An arginine stands on a strand just past a tryptophan-bearing loop, in a site where basic and aromatic side chains lie close together. The target is a PRC-barrel domain containing protein from Microbacterium, and the binder is an antibody Fv.

Target sequence: MNARTGAATAPSLVALGMDRWRVLDGAGVVIGVVDALLRPEGTCYRARRYRWSSRSFVDVGEFWRRDDAVAVLRRG

Starting Fv: VH: EVQLVQSGAEVKKPGSSVKVSCKASGGTIRDHDISWVRQAPGQGLEWMGGIVPILGIINYAQKFQGRVTITADESTSTAYMELSSLRSEDTAVYYCARESLTTTTAPIWGQGTLVTVSS VL: NFMLTQPHSVSESPGKTVTISCTRSSGSISESHVYWYQQRPGSAPTTVIYRNSKRASGVPDRFSGSIDSSSNSASLTISGLKTEDEADYYCQSHEPSTVVSVFGGGTKLTVL

Predicted starting complex, target first:
């Protein structure tokens, strides 16, 4: 008897309105935020990592795709 | 210039609750760490808890766990601290403090709210 | 879960230098940031030093903050002491894995 539990991993994103997302790791711990920003070249996505030890954001960069901004926070 | 403006002084009976507000006038609380700190007469500063609204982080000092609730309303740039089951030992000035998560500015403090618990 | 210990009081003459210590009881002082606040009687605290050694806007450069990992402590140093520096001074730090924070007991600085 070896049913895979229906428990999914914690959600990787929590929407905070239409232009901001809280990013979680696989254990459900918050690791950063992604914001949609309007730039002259179009909409980009700013990734900011939360450093728990310093209680502060580290700006990781801007990306044209939201998924890329999220991926960089989850890798690092 | 951002100022933290707190609600006015309150006189409460033992066993009741108090809810103190802290508005970031001229600014926001979204990307900030908001702390609540109290000071009983003649005593030092005591951290009660804090909230980081953008991250959904809320923590309380163990001493106040179960009696304190900290919330934030980003649309009004206002944080709240509610302390229940008040006792005379809760008579204190209650402060809020705000620090930016970008690390570019120092924490700023509200003016304080005197809460007096007496029968 | 840790304590920050400060001397109850320190005193020194105008023009001299004073150092106020802040010793952490467990865990490392260097794994999180230390803050220093000034509080004059009847007033709200104001930030003097944040994130170990950064001066808040408007704070004179005679105020400095430092960390010493070997003694597991932080220090606030005030040189060229002025009578207006007479106040209570508090240190604060936090657990590196949470936002749970702790204040030191406070130090009354008297300028004689």
């Amino acid at each position: 008897m070896n049913a895979r539990t229906g428990a999914a991993t914690a959600p990787s994103l929590v929407a905070l309105g239409m232009d901001r997302w809280r990013v979680l790791d696989g254990a459900g711990v918050v690791i950063g935020v992604v914001d949609a920003l309007l730039r002259p070249e179009g909409t980009c996505y700013r990734a900011r990592r939360y450093r728990w030890s310093s209680r502060s954001f580290v700006d990781v960069g801007e990306f044209w795709r939201r998924d890329d901004a999220v991926a960089v926070l989850r890798r690092g | 210039e951002v100022q933290l403006v707190q609600s006015g002084a309150e006189v409460k009976k033992p066993g009741s609750s108090v809810k103190v507000s802290c508005k970031a006038s001229g600014g926001t609380i979204r990307d900030h760490d908001i702390s609540w700190v109290r000071q009983a007469p003649g005593q030092g500063l005591e951290w009660m808890g804090g909230i980081v609204p953008i991250l959904g982080i809320i923590n309380y000092a163990q001493k106040f766990q179960g009696r304190v609730t900290i919330t934030a309303d980003e649309s009004t740039s206002t944080a709240y601290m509610e302390l229940s089951s008040l006792r005379s030992e809760d008579t204190a000035v209650y402060y809020c403090a705000r620090e930016s998560l970008t690390t570019t500015t120092a924490p700023i403090w509200g003016q304080g709210t005197l809460v007096t618990v007496s029968s | 879960n840790f304590m920050l210990t400060q001397p109850h009081s320190v005193s020194e003459s105008p023009g001299k230098t004073v150092t106020i210590s802040c010793t952490r009881s467990s865990g490392s002082i260097s794994e999180s940031h230390v803050y220093w606040y000034q509080q004059r009687p009847g007033s709200a605290p104001t930030t003097v030093i944040y994130r170990n050694s950064k001066r808040a806007s408007g704070v004179p450069d005679r105020f400095s903050g430092s960390i010493d990992s070997s003694s597991n402590s932080a220090s606030l140093t005030i040189s060229g002491l002025k009578t207006e520096d007479e106040a209570d001074y508090y240190c604060q730090s936090h657990e590196p894995s949470t936002v749970v924070s702790v204040f030191g007991g406070g130090t009354k600085l008297t300028v004689l």

Every structure and binding outcome here is computed, and nothing is measured. Numbering is sequential along each chain; binder residues are marked VH or VL, and unmarked ones belong to the target.

That arginine is Arg55, which at the start forms a salt bridge with VH Asp33 and lies against VL CDR3. VH CDR2 covers a patch of Val30, Val33, Tyr50, Trp52 and Phe57, while VH CDR1 faces Arg20 and Arg48. Each trial is built on and compared with the best design so far, called the parent sequence.

Trial 1 swaps VH aspartate 33 to tryptophan and VL arginine 51 to serine, and predicted affinity falls sharply. The parent's salt bridge to Arg55 needs that aspartate, and VL Arg51 in CDR2 hydrogen-bonds to the backbone of Ser54 and Arg55. The variant has no reliable pose, so neither swap can be singled out.

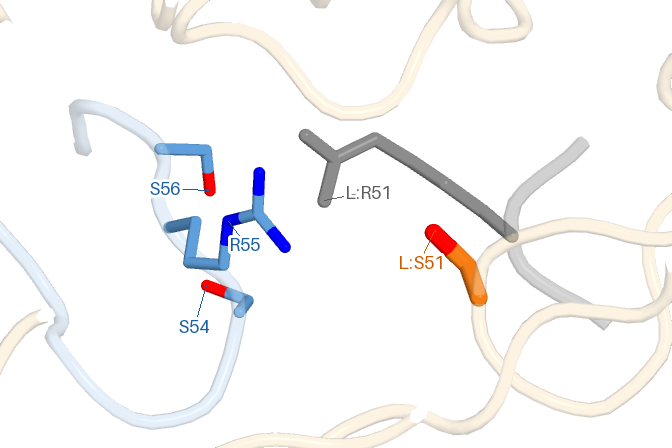
VL arginine 51 (old side chain, gray) to serine (new, orange), with target Ser54, Arg55 and Ser56 in blue. Dashes in these pictures mark polar contacts in a single prediction; the text counts only contacts that most of the models share.

In trial 2, VH aspartate 33 to lysine with VH isoleucine 57 to valine comes out far behind in the prediction. Lysine would face Arg55 with a like charge, and valine shortens a side chain resting on Val30, Tyr50 and Trp52. Either could matter, but the modelled complex is too uncertain to show new contacts.

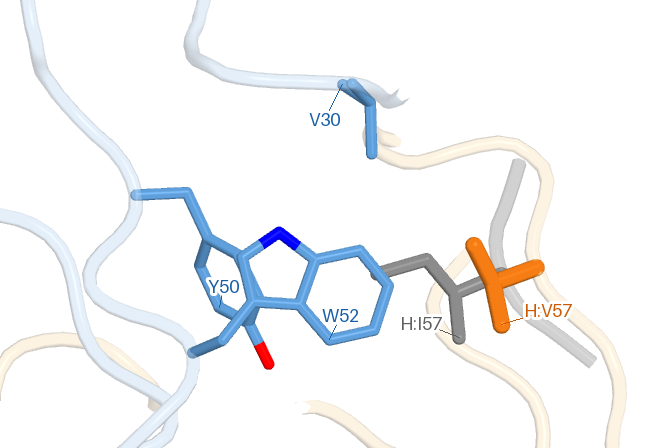
VH isoleucine 57 to valine, laid onto the earlier pose, with Val30, Tyr50 and Trp52.

Trial 3 combines VH aspartate 33 to proline with VH leucine 101 to aspartate, and predicted affinity is about unchanged. Proline only grazes Tyr50 and Arg55, but VH Glu99 picks up a salt bridge to Arg55, which may compensate. In CDR3, VH Asp101 keeps the main-chain hydrogen bond with Phe57 while losing leucine's packing there. The parent sequence stays.

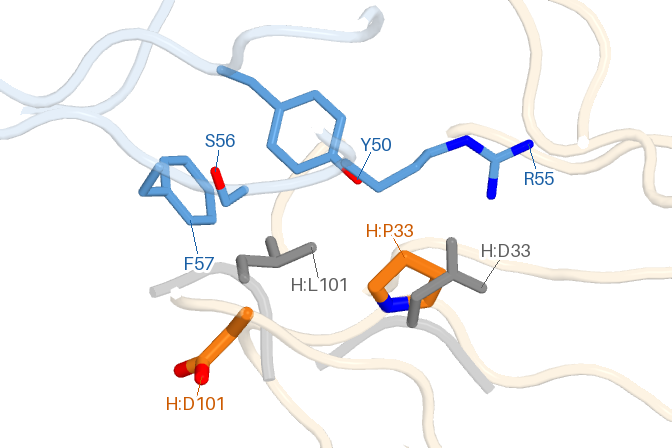
VH leucine 101 to aspartate and aspartate 33 to proline, near Tyr50, Arg55 and Phe57.

Trial 4, VH leucine 55 to alanine plus VL histidine 94 to tyrosine, is expected to hurt. Alanine is probably too short to cover Val30, Tyr50 and Phe57 as leucine does, and tyrosine may fit poorly where histidine meets Arg55 and the Ser53 backbone. No trustworthy pose emerges to check either idea.

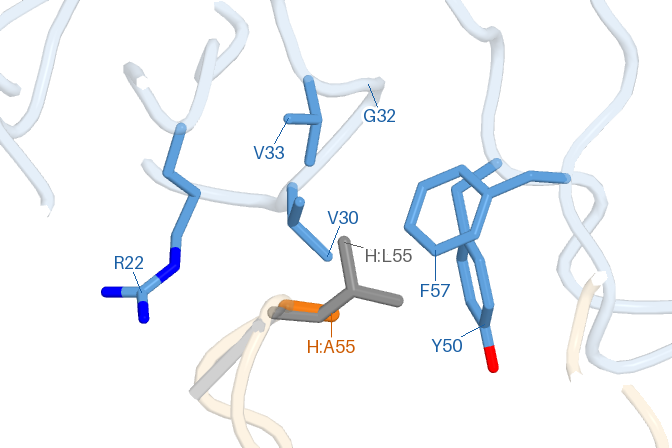
VH leucine 55 to alanine, among Arg22, Val30, Tyr50 and Phe57.

Trial 5 changes VH serine 35 to tyrosine and comes out about level in the prediction. This CDR1 serine hardly reaches Arg55, and the larger ring finds no lasting contact. Two VL hydrogen bonds to Ser53 drop out at no evident cost, and the swap is not kept.

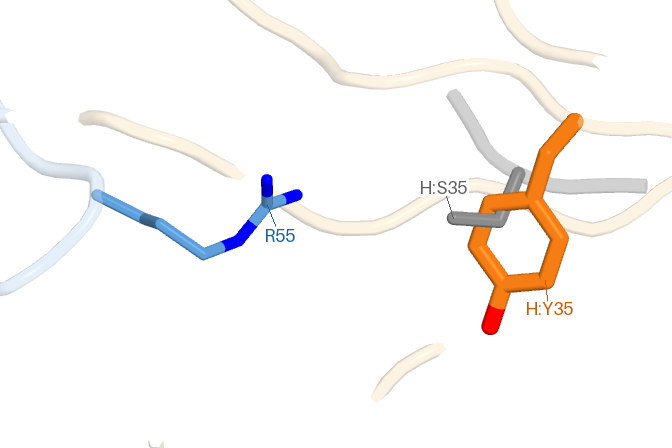
VH serine 35 to tyrosine, with target Arg55.

With VH arginine 30 to serine in trial 6, predicted affinity rises. The CDR1 arginine presses against Arg20, putting two positive charges together, whereas the small, neutral serine hydrogen-bonds to it. Relief of that repulsion is the likely benefit, and it comes despite the loss of two VL hydrogen bonds to Ser53. VH Ser30 joins the parent sequence.

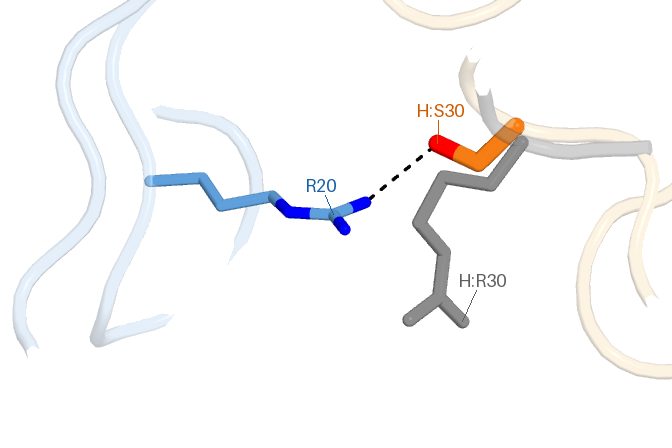
VH arginine 30 to serine, beside target Arg20.

Trial 7 takes VH aspartate 33 to leucine, and predicted affinity decreases. The salt bridge to Arg55 gives way to a glancing nonpolar contact. Unlike in trial 3, no other acid steps in, which may explain the different outcome.

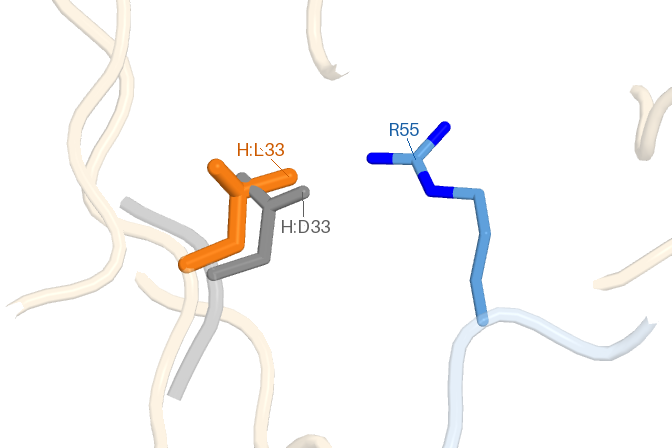
VH aspartate 33 to leucine, beside target Arg55.

Trial 8 pairs VH isoleucine 29 to leucine with VL valine 99 to asparagine and comes out ahead in the prediction. In this parent the CDR3 valine merely brushes Trp52; asparagine lies against Trp52 and Arg55 and hydrogen-bonds to Tyr50. VH Ile57 also regains contact with Tyr50. VH position 29 has no stable target contact either way, so the VL swap is the likelier cause, though it is not tested alone. Both carry forward.

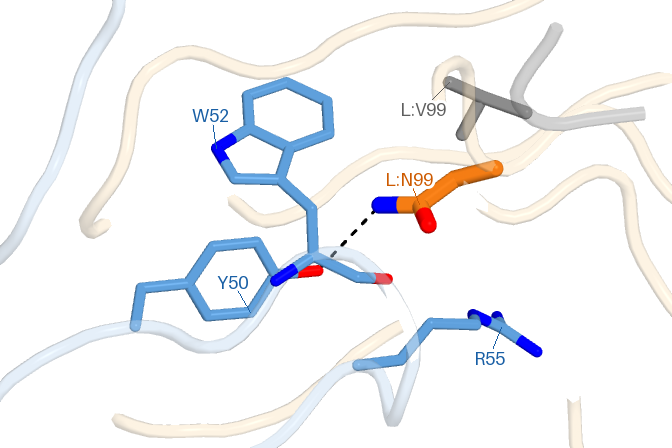
VL valine 99 to asparagine, with Tyr50, Trp52 and Arg55.

In trial 9, VH glycine 56 to glutamate is expected to hurt. Glycine scarcely touches Arg22, and glutamate gains a salt bridge to it. However, VH Pro53 loses its backbone hydrogen bond to Arg22, and VH Ile54 comes off Phe57. Glycine may permit a CDR2 shape that is worth more than the added charge pair.

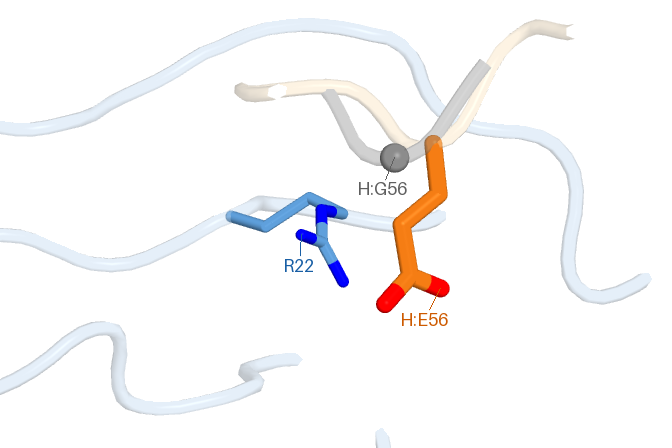
VH glycine 56 to glutamate, beside target Arg22.

Trial 10 swaps VH isoleucine 57 to phenylalanine, and predicted affinity falls. Isoleucine spans Val30, Tyr50 and Trp52, but the ring keeps only Trp52, and VL Asn99 loses its bond to Tyr50. New contacts form nearby, yet a branched aliphatic side chain seems to fit this patch better than a flat aromatic one.

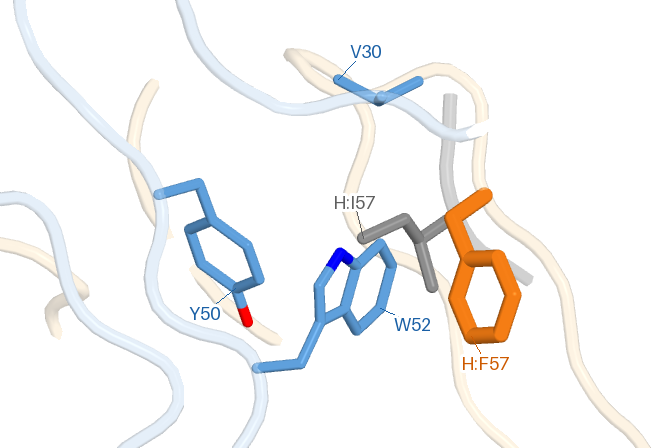
VH isoleucine 57 to phenylalanine, with Val30, Tyr50 and Trp52.

VH leucine 101 to phenylalanine, in trial 11, brings a large decrease in predicted affinity. The ring reaches Tyr50 and Ser56 as well as Phe57, but the main-chain hydrogen bond with Phe57 is gone, and VH Ile57 leaves Val30 and Tyr50. The extra bulk appears to disturb a backbone pairing that both leucine and aspartate allow.

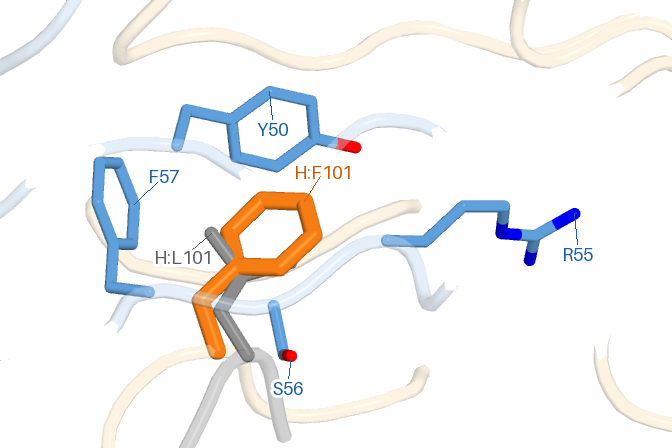
VH leucine 101 to phenylalanine, with Tyr50, Ser56 and Phe57.

Trial 12 tries VH leucine 101 to tryptophan with VL threonine 98 to tyrosine and lands far behind in the prediction. The Fv cannot be placed with confidence. Since the threonine only skims Trp52, crowding at the leucine's contact with Phe57 is a reasonable guess after trial 11, but the tyrosine may contribute.

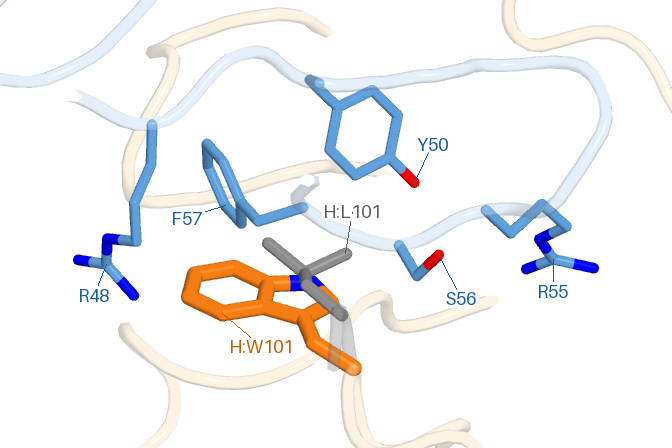
VH leucine 101 to tryptophan, with Arg48, Tyr50, Arg55 and Phe57.

In trial 13, VH isoleucine 58 to tyrosine and VL arginine 51 to tyrosine are together expected to hurt badly. VL Tyr51 keeps the hydrogen bond to the Ser54 backbone but lacks arginine's second one, to Arg55. VH position 58 makes no persistent contact before or after. These modest changes do not fully explain so large a drop.

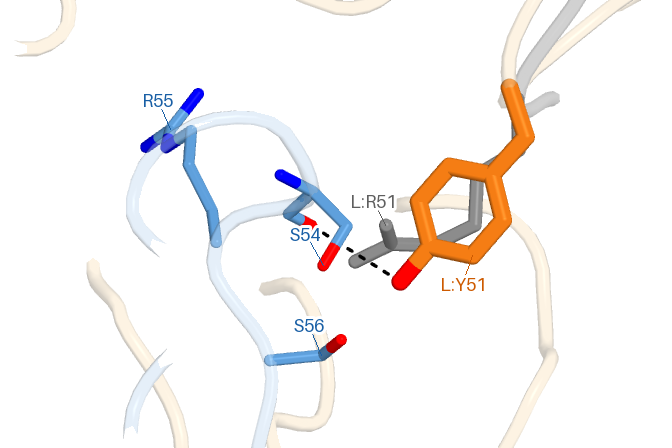
VL arginine 51 to tyrosine, with Ser54, Arg55 and Ser56.

Trial 14 swaps VH leucine 55 to glutamine and VL proline 96 to leucine, and predicted affinity falls steeply. Glutamine would put a polar amide on the hydrophobic surface of Val30, Tyr50 and Phe57, while removing the proline that rests on Ser53 may loosen VL CDR3. Without a dependable pose, both remain inferences.

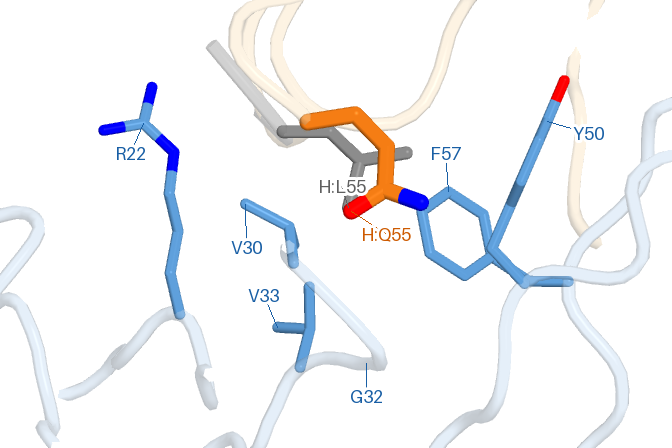
VH leucine 55 to glutamine, among Arg22, Val30, Tyr50 and Phe57.

With VH asparagine 59 to alanine and VL asparagine 99 to tryptophan in trial 15, predicted affinity increases. Tryptophan keeps the hydrogen bond to Tyr50 and the contacts with Trp52 and Arg55, and its broad ring plausibly suits those aromatic and cationic neighbours. The VL Val100 backbone now bonds to Arg55 and VH Asp31 gains a salt bridge with Arg20, while VH Asp33 loses its own with Arg55. VH position 59 holds no steady contact, though an indirect effect is possible. Both swaps enter the parent sequence.

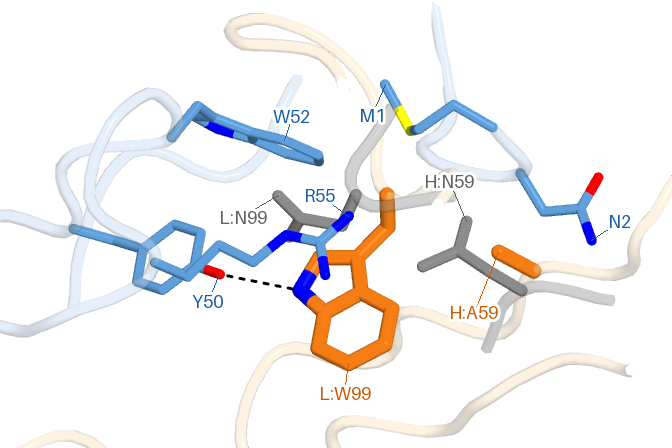
VL asparagine 99 to tryptophan and VH asparagine 59 to alanine, with Tyr50, Trp52 and Arg55.

Trial 16, VH aspartate 31 to alanine with VH aspartate 33 to glutamine, comes out far behind in the prediction. Alanine gives up salt bridges to both Arg20 and Arg48. Glutamine turns a marginal contact with Arg55 into a hydrogen bond to its backbone. The lost bridges look like the larger cost, although the swaps are not separated.

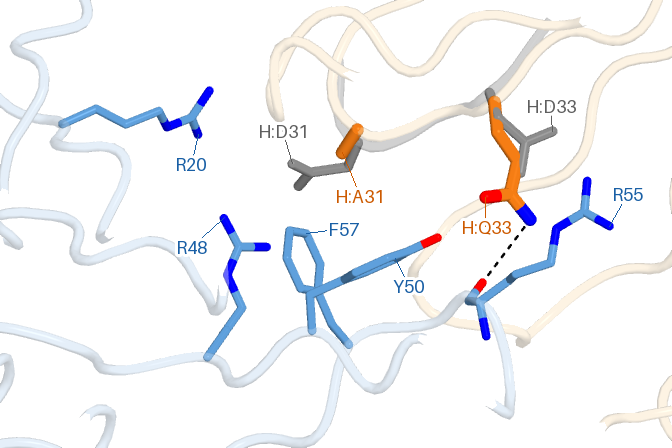
VH aspartate 31 to alanine and aspartate 33 to glutamine, with Arg20, Arg48 and Arg55.

Trial 17 trims VL histidine 94 to alanine, and predicted affinity decreases. Histidine lies against Arg55, which alanine can hardly reach. Hydrogen bonds from VL Val100 and VL Ser101 to Arg55 also vanish, along with that from VL Pro96 to Ser53, suggesting that the ring helps hold CDR3 in place.

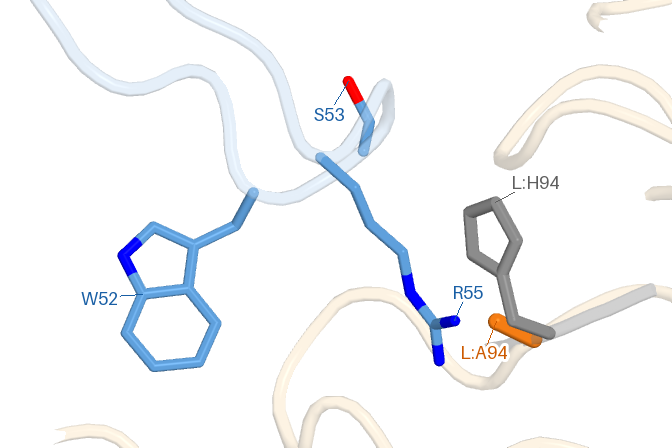
VL histidine 94 to alanine, with Trp52, Ser53 and Arg55.

In trial 18, VL serine 101 to glycine leaves predicted affinity much the same. Serine's hydrogen bond to Arg55 goes, as do a few polar contacts elsewhere. VH Glu99 gains a salt bridge to Arg55 and VL His94 bonds to the backbone of Trp52 and Ser53, perhaps offsetting the losses. The parent sequence is retained.

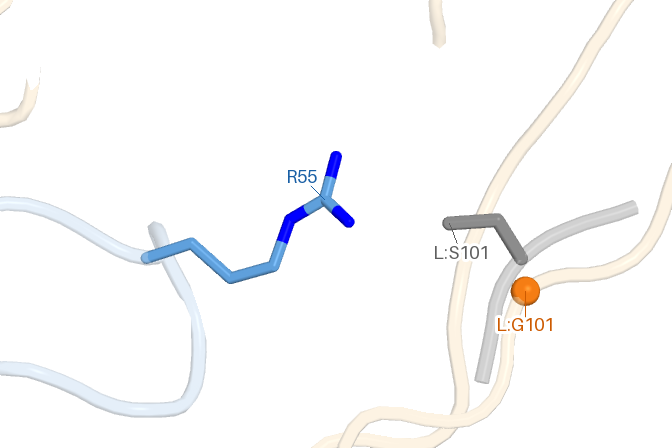
VL serine 101 to glycine, beside target Arg55.

The best design is the one from trial 15, carrying VH Leu29, VH Ser30, VH Ala59 and VL Trp99. It comes out far ahead of the start in the prediction, with a confidently modelled interface.

Final Fv: VH: EVQLVQSGAEVKKPGSSVKVSCKASGGTLSDHDISWVRQAPGQGLEWMGGIVPILGIIAYAQKFQGRVTITADESTSTAYMELSSLRSEDTAVYYCARESLTTTTAPIWGQGTLVTVSS VL: NFMLTQPHSVSESPGKTVTISCTRSSGSISESHVYWYQQRPGSAPTTVIYRNSKRASGVPDRFSGSIDSSSNSASLTISGLKTEDEADYYCQSHEPSTWVSVFGGGTKLTVL

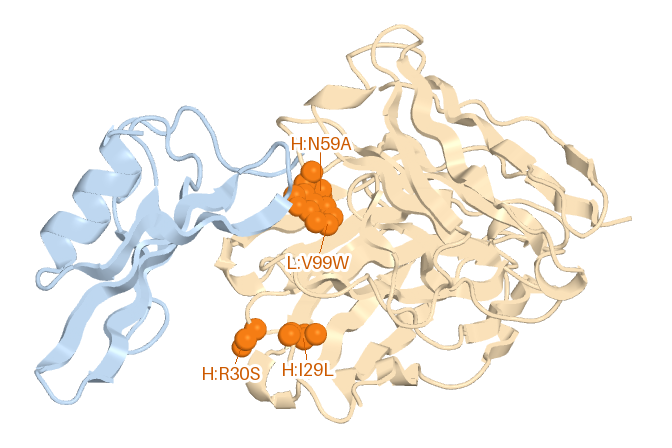
The whole final complex, target pale blue and binder pale orange, with side chains that differ from the start as orange spheres.

Against this target, the predictions favor acidic or small polar side chains opposite Arg20 and Arg48: aspartate at VH 31, and serine rather than arginine at VH 30. On the hydrophobic patch they favor the aliphatic VH Ile54, VH Leu55 and VH Ile57, with glycine kept at VH 56. VH 101 does best with a side chain modest enough to preserve its backbone bond to Phe57.

Around Arg55 they favor tryptophan at VL 99, histidine at VL 94 and arginine at VL 51 to engage the target backbone, though the evidence at VL 99 and VL 51 comes from paired swaps. Arg55 appears to want polar partners, but these can vary among VH Asp33, VH Glu99 and VL CDR3. The predictions argue against positive charge facing the target's arginine side chains, small or polar replacements at VH 55, and aromatic rings at VH 57 or VH 101.